Side-chain edits to a minibinder against an RloB-like protein

The binder covered a surface of the RloB-like protein from Eubacteriales where largely nonpolar strand and helix residues are bordered by loops rich in charged side chains. It was a 70-residue minibinder that met this surface with two helices and a C-terminal loop. All structures and changes in binding described here came from calculation, and none from experiment.

Target sequence: MAKGSERRFQDKQRGKVRRKRKPVVLLVAEGQNKTEKNYFQHFSTPESKYAVKVVSRGETSPQGMLDALKRECVEEDLSDTEDMAGVILDLDCSQERAKQLRDLLSQEEYKHYKAVASNPCFEVWFVAHFHELRGTYSGSSQVLEDLKHQIPDYDKGRDCYRKLKDHTQEAIERCKAKERQYKDFDWPSVECNPRTDVARLVELLQKSETKSC

Starting binder sequence: STEEQARELLEAYAERIEDLFERVARALRRSGGNPAALRRIIEEFEEELEELEDRFEDMLAWLAILDDYQ

The two are predicted to dock like this:
Amino acid sequence: MAKGSERRFQDKQRGKVRRKRKPVVLLVAEGQNKTEKNYFQHFSTPESKYAVKVVSRGETSPQGMLDALKRECVEEDLSDTEDMAGVILDLDCSQERAKQLRDLLSQEEYKHYKAVASNPCFEVWFVAHFHELRGTYSGSSQVLEDLKHQIPDYDKGRDCYRKLKDHTQEAIERCKAKERQYKDFDWPSVECNPRTDVARLVELLQKSETKSC
Amino acid sequence: STEEQARELLEAYAERIEDLFERVARALRRSGGNPAALRRIIEEFEEELEELEDRFEDMLAWLAILDDYQ
Repeated sequence: MAKGSERRFQDKQRGKVRRKRKPVVLLVAEGQNKTEKNYFQHFSTPESKYAVKVVSRGETSPQGMLDALKRECVEEDLSDTEDMAGVILDLDCSQERAKQLRDLLSQEEYKHYKAVASNPCFEVWFVAHFHELRGTYSGSSQVLEDLKHQIPDYDKGRDCYRKLKDHTQEAIERCKAKERQYKDFDWPSVECNPRTDVARLVELLQKSETKSC
Repeated sequence: STEEQARELLEAYAERIEDLFERVARALRRSGGNPAALRRIIEEFEEELEELEDRFEDMLAWLAILDDYQ
């Protein structure tokens, strides 16, 4: 049992028959956003290696989101060596937000959590499905304008996975190409524009899914 | 912090490998050399080992999501 935190109880499994329980990928999304939940539900099927769970608890600050994540990890009895727990959030071109996130993740209290960050916003990942990530965005509004040129009826509350699924490998490669352009930059940071960690997470989830038997 | 987490992951992985070897060793002793039992035990061992390696790789990839620095 955790002592009010996400502490690891590795000895619980020593000497027992190992069960192939599905490990968890738990993500806390900003505010009441449904976009991330609608997208990632497609990576959490009975055949998937991971149970992917996206929750929104009304928090919009990095601190509030990490505190919500901590509570969810305790409630789900997650392990920092068997499960994956992170916040998924937009940097919004905000230097203060990026710095706060970096500072928080360096603290002992939050050291086992990760951020799946996007700058300016998560929809950079959706845009990458349709074209290369060229230039920079002034903010999330410009990213959404770009996305609506590709998906004219795009709506944050509507699941658009069907329009993305056949392009996901291209999106991964486009995001990796942008990452290479930023190799000398700190991350998370506003200087990386556009950039998203979502591609790496999706690549991880797809690799595990294809190896699942 | 990332280094500390990687060390913790490696320790957890090593512990699971040790447990797997112990279970396999017990199963081999119980098999009495029966060929069908030996084949099944080896197949199960290979499957579990591959799964542990895949899980460890996934956990390292997860740790590296924010590791973009040179």

In the starting model, the binder's first helix lay against target residues T81 and H112. Its second helix set D58 beside target K49 and Y50, and M59 and W62 around target M84, while its loop reached target A115 and W187. A script chose the edits, and each variant was built on and compared with the reference, meaning the best design up to that point.

The E51D edit, in the second helix, left predicted binding unchanged. The glutamate had only grazed target K49, and the shorter aspartate found no lasting partner, so there was probably little to lose. The starting design remained the reference.

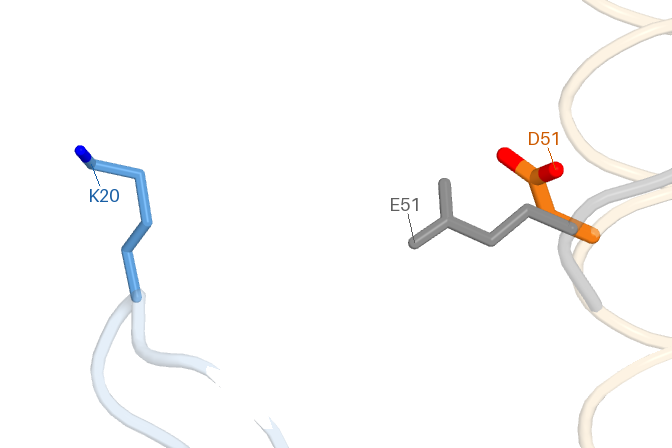
Binder edit E51D near target K20, with the old side chain in gray, the new one in orange and the target residue in blue. Each close-up shows one of several predicted models, with close polar atoms joined by dashes; the text counts only contacts that most of the models share.

With E15K, in the first helix, the variant ranked level with the reference. Neither side chain engaged the target consistently. The binder shifted, bringing its E44 against target F9 and breaking the salt bridge from its D54 to target K211, with no net benefit. The edit was not kept.

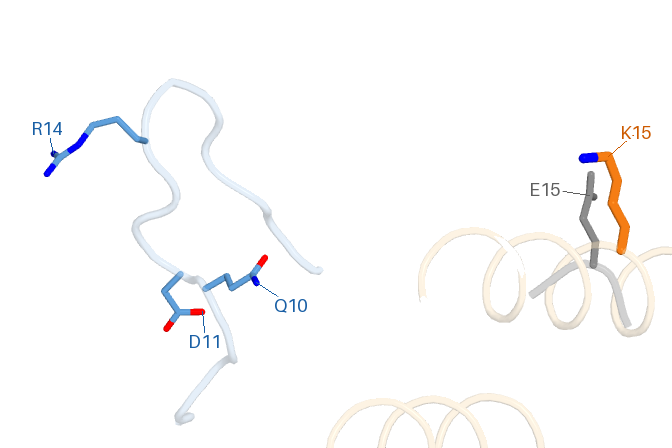
Binder edit E15K with target Q10, D11 and R14.

R16K, also in the first helix, was neither favored nor disfavored by the calculation. Arginine had formed a salt bridge with target E82 while resting against the similarly charged target R18. In a shifted pose, lysine kept the bridge and avoided R18, but removing that apparent repulsion made no evident difference, and arginine stayed.

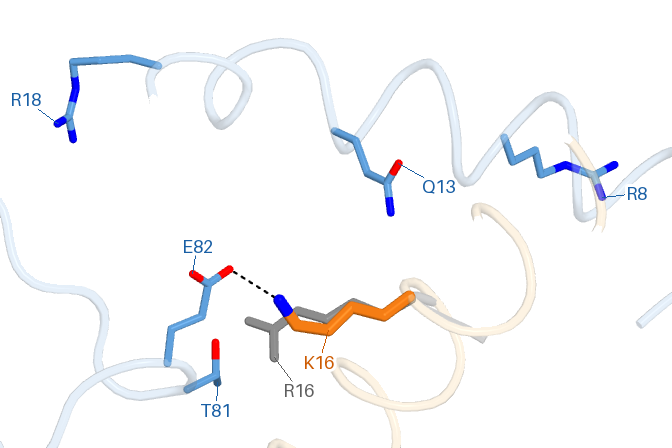
Binder edit R16K with target R18, T81 and E82.

The R55H edit, in the second helix, improved the modelled interface. Arginine had lain against target P23, K49 and Y50 and formed a hydrogen bond to the backbone of target E82. Histidine preserved that bond and the contacts with P23 and Y50, and leaned on E82 in place of K49. A compact, mostly neutral ring may suit this site better than a long cation beside a lysine. The binder also moved, adding a hydrogen bond from its R16 to the target T81 backbone and a contact between its M59 and target D83. This variant became the reference.

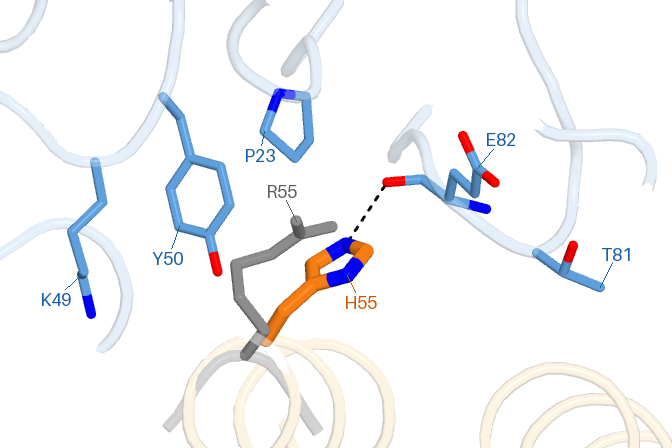
Binder edit R55H with target P23, K49, Y50 and E82.

E51Y was expected neither to help nor to hurt. Tyrosine reached target P23, whereas glutamate had no regular partner in this reference. As the pose adjusted, however, binder R16 lost its bonds to target T81 and E82. The gain and losses may have offset each other, and the edit was dropped.

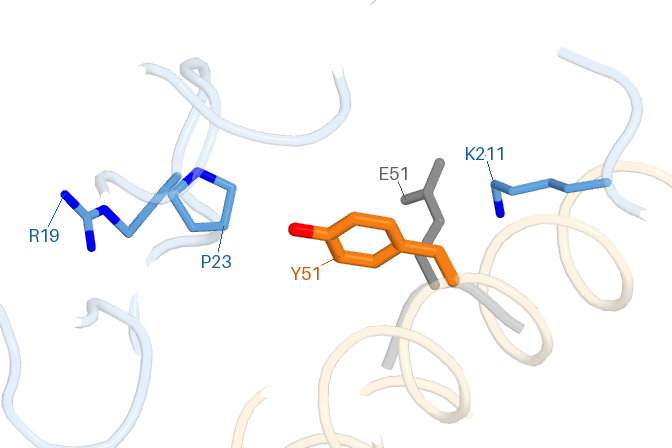
Binder edit E51Y with target R19, P23 and K211.

In the C-terminal loop, L66Y left predicted binding about where it was. Leucine had touched target A115 and W187. Tyrosine retained both, extended to target L105, P188 and D197, and formed a hydrogen bond to the A115 backbone. The contacts did not explain why this broader footprint brought no advantage, and the reference kept leucine.

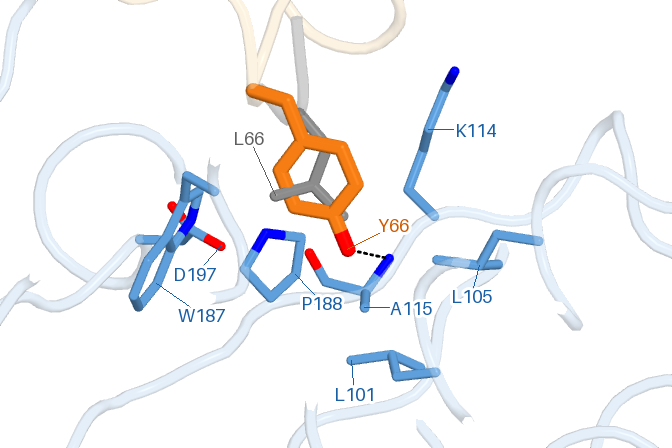
Binder edit L66Y with target L105, A115, W187, P188 and D197.

W62Q, in the second helix, greatly reduced predicted binding. Tryptophan had spanned the target strand residues M84, A85, G86, K114 and V116, together with L201 on a target helix. With glutamine, the binder could not be placed reliably, so no new contacts could be assigned. The broad indole ring probably anchored the complex on this largely nonpolar patch, which a smaller, polar amide would cover poorly. The edit was rejected.

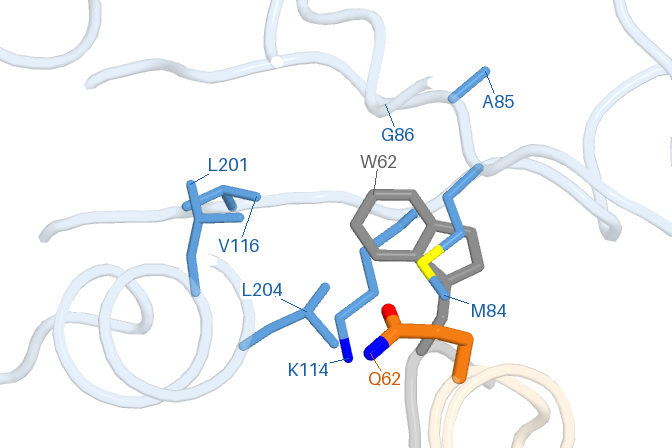
Binder edit W62Q with target M84, A85, G86, K114, V116 and L201.

The L9F variant ranked about the same as the reference. Both leucine and phenylalanine rested on target T81 from the first helix, so the larger ring found no additional partner. A shift in pose cost binder R16 its hydrogen bond to the target T81 backbone, and the edit was set aside.

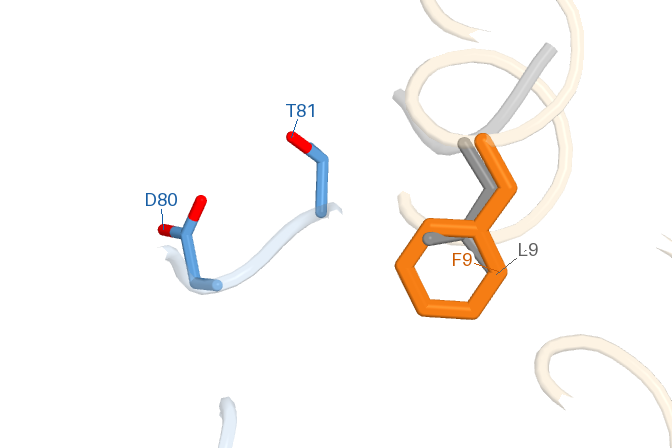
Binder edit L9F with target D80 and T81.

After I65Y, in the loop, the modelled interface was no better or worse. Isoleucine had contacted target D197 and R200, whereas tyrosine met only R200, and binder W62 slipped away from target G86. The aromatic side chain appeared to be tolerated, but it was not carried forward.

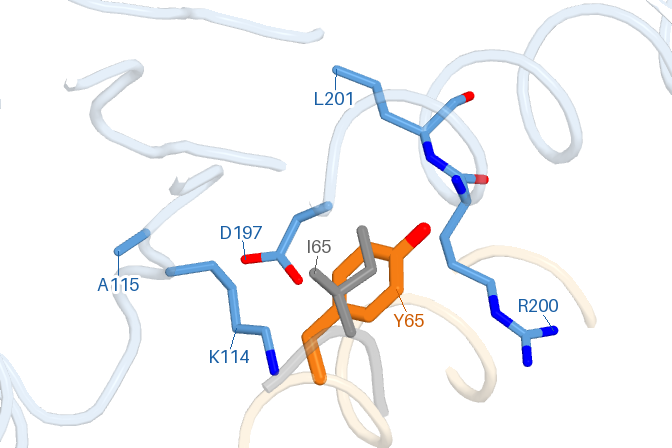
Binder edit I65Y with target D197, R200 and L201.

D54E, in the second helix, was favored by the calculation. Aspartate had made only glancing contact with target Y50 and S208, while glutamate formed a salt bridge with target K49. Because the charge was the same, the likely advantage was the extra methylene group, which lets the carboxylate reach farther. The pose shifted and binder R16 lost its bonds to target T81 and E82, suggesting that these were dispensable. The variant, carrying R55H and D54E, became the reference.

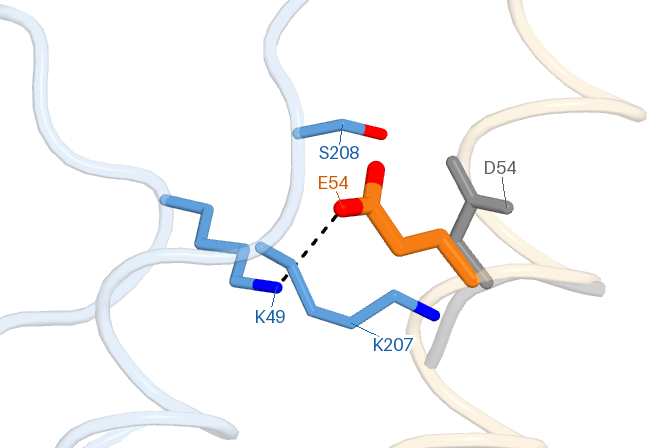
Binder edit D54E with target K49, K207 and S208.

With L66Q, in the loop, predicted binding was improved. In this reference leucine had touched only target A115. Glutamine kept that contact, formed a hydrogen bond to the A115 backbone, and lay against target W187 and P188. The binder also resettled, so that its E54 gained hydrogen bonds to target S208 and its I65 exchanged target D197 for K114. Tyrosine had made the same backbone bond without benefit on an earlier reference, so that bond alone was an unlikely explanation. Replacing a bulky hydrophobic group may instead have let the loop sit more comfortably. L66Q joined the reference.

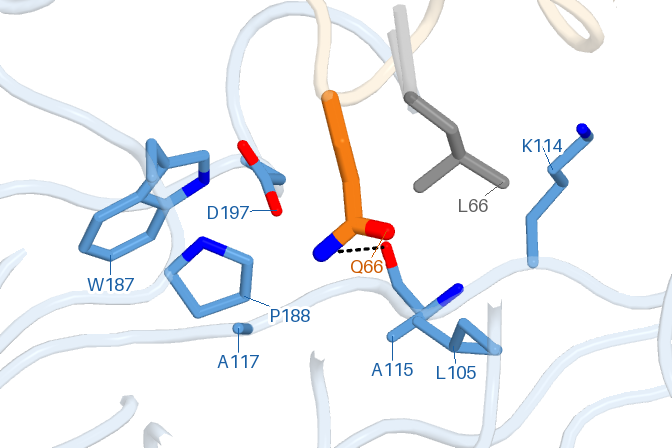
Binder edit L66Q with target A115, W187 and P188.

T2N, at the start of the first helix, had no appreciable effect on predicted binding. Threonine had no persistent contact and asparagine merely brushed target K114, as would fit a position at the margin of the interface. Threonine was retained.

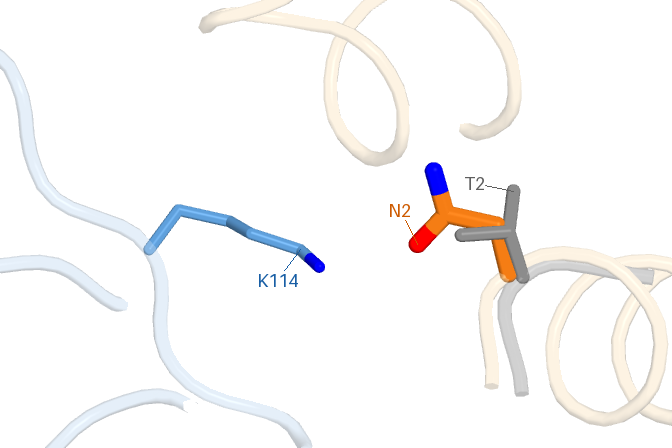
Binder edit T2N with target K114.

The calculation was indifferent to D68N, in the loop. Aspartate had formed a salt bridge with target R195. The neutral asparagine instead made hydrogen bonds to R195 and to the backbone of target Y182 and F185, and touched target K183. Meanwhile the backbone of binder D67 bonded to target R195 and R200, and binder Q66 left target W187 and P188. One set of interactions seemed to have replaced another of similar worth, and the reference stood.

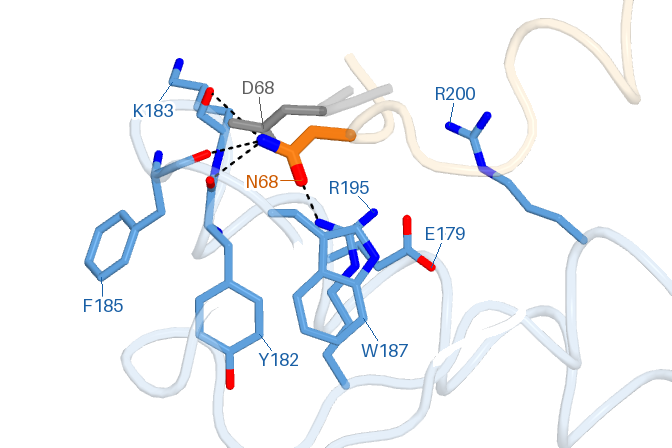
Binder edit D68N with target Y182, K183, F185 and R195.

R16K, tried on the current reference, again left predicted binding unchanged. Arginine by now only skimmed target E82, and lysine restored a salt bridge to it. Ion pairs at a protein surface often gain little over contact with water, which may account for the result. The edit was not adopted.

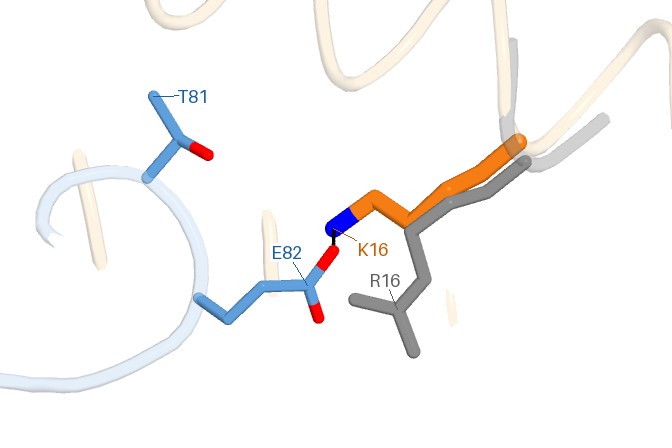
Binder edit R16K with target T81 and E82.

The E44D variant ranked alongside the reference and was not kept. Neither acid held a contact with the target from this part of the second helix. A hydrogen bond appeared elsewhere, between the binder D67 backbone and target R200, without evident consequence.

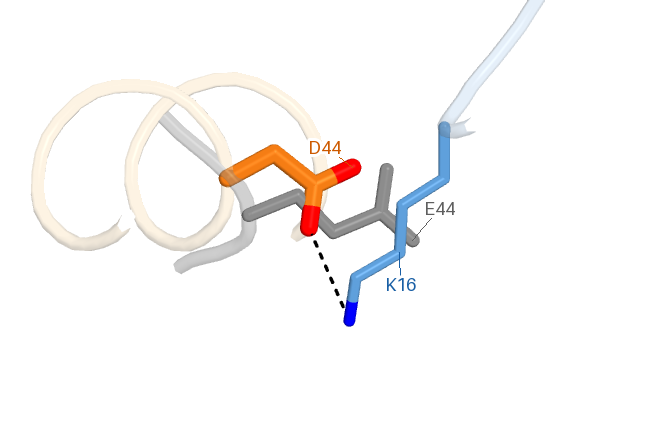
Binder edit E44D with target K16.

E15Q left the modelled interface essentially as it was. Glutamine, like glutamate, had no stable partner on the target. Together with the earlier lysine variant, this suggested that charge at binder position 15 mattered little, and glutamate remained.

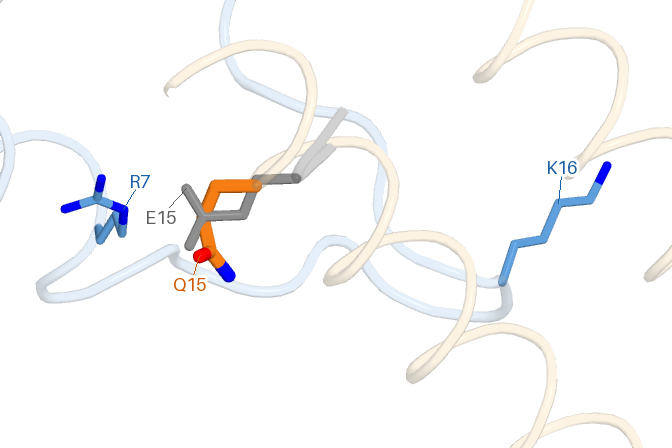
Binder edit E15Q with target R7 and K16.

Q66G was expected to make little difference to binding. Glycine gave up the hydrogen bond and packing of glutamine and only grazed target W187 and D197. In the altered pose, the backbones of binder L63 and I65 formed hydrogen bonds to target K114, while binder E54 lost those to target S208. A more flexible loop may have compensated for the missing side chain. The result also suggested that L66Q owed its effect more to removing leucine than to any particular glutamine contact. The reference kept glutamine.

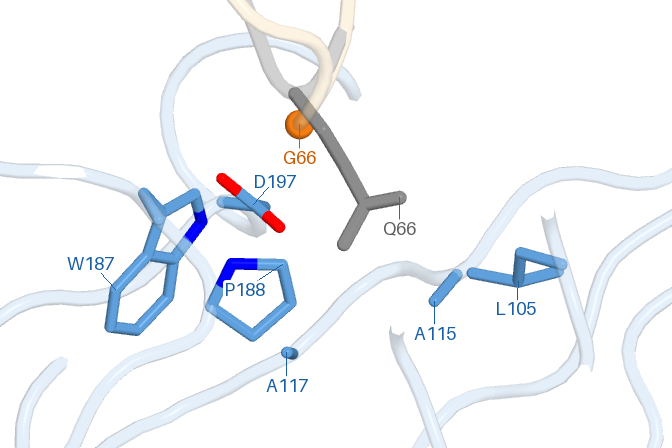
Binder edit Q66G with target A115, W187, P188 and D197.

For L9I, in the first helix, predicted binding was unchanged. The β-branched isoleucine made lighter contact with target T81 than leucine had. Since phenylalanine had also been neutral here, the exact fit against T81 appeared unimportant, and the edit was left out.

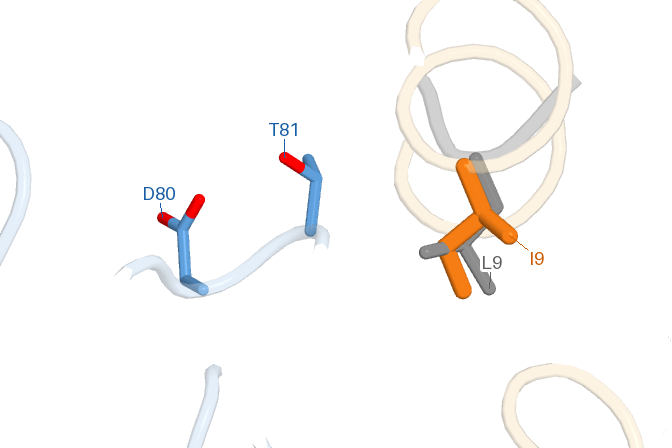
Binder edit L9I with target D80 and T81.

The best design overall combined R55H, D54E and L66Q. It ranked far higher than the starting design, and its interface was predicted with confidence.

Final binder sequence: STEEQARELLEAYAERIEDLFERVARALRRSGGNPAALRRIIEEFEEELEELEEHFEDMLAWLAIQDDYQ

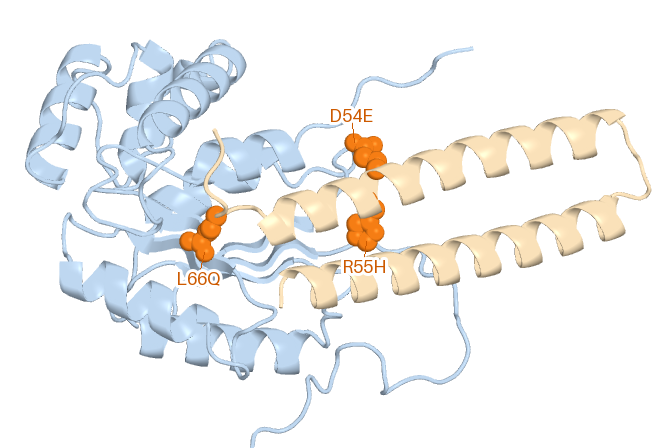
The final complex, with the target in pale blue, the binder in pale orange and the side chains changed by D54E, R55H and L66Q as orange spheres.

Taken together, the predictions favored an interface carried by the end of the binder's second helix. At binder position 62 they favored tryptophan, whose large ring covered the target patch around M84, V116 and L201. At position 55 they preferred a compact histidine to arginine against target P23, Y50 and E82, and at position 54 an acid long enough to reach target K49. Binder D58, bonded to target K49 and Y50, and binder M59, lying along target residues 81 to 84, completed this face, although neither was tested by an edit.

In the binder's loop, the calculation favored glutamine over leucine at position 66, with glycine doing about as well as glutamine and tyrosine no better than leucine. It gave no reward for aromatic bulk at binder positions 9, 51 and 65, or for the polar and charge edits at positions 2, 15, 16, 44, 51 and 68, even where these added contacts. The change it clearly disfavored, and the one to avoid, was trading the broad aromatic surface of binder W62 for a smaller polar side chain.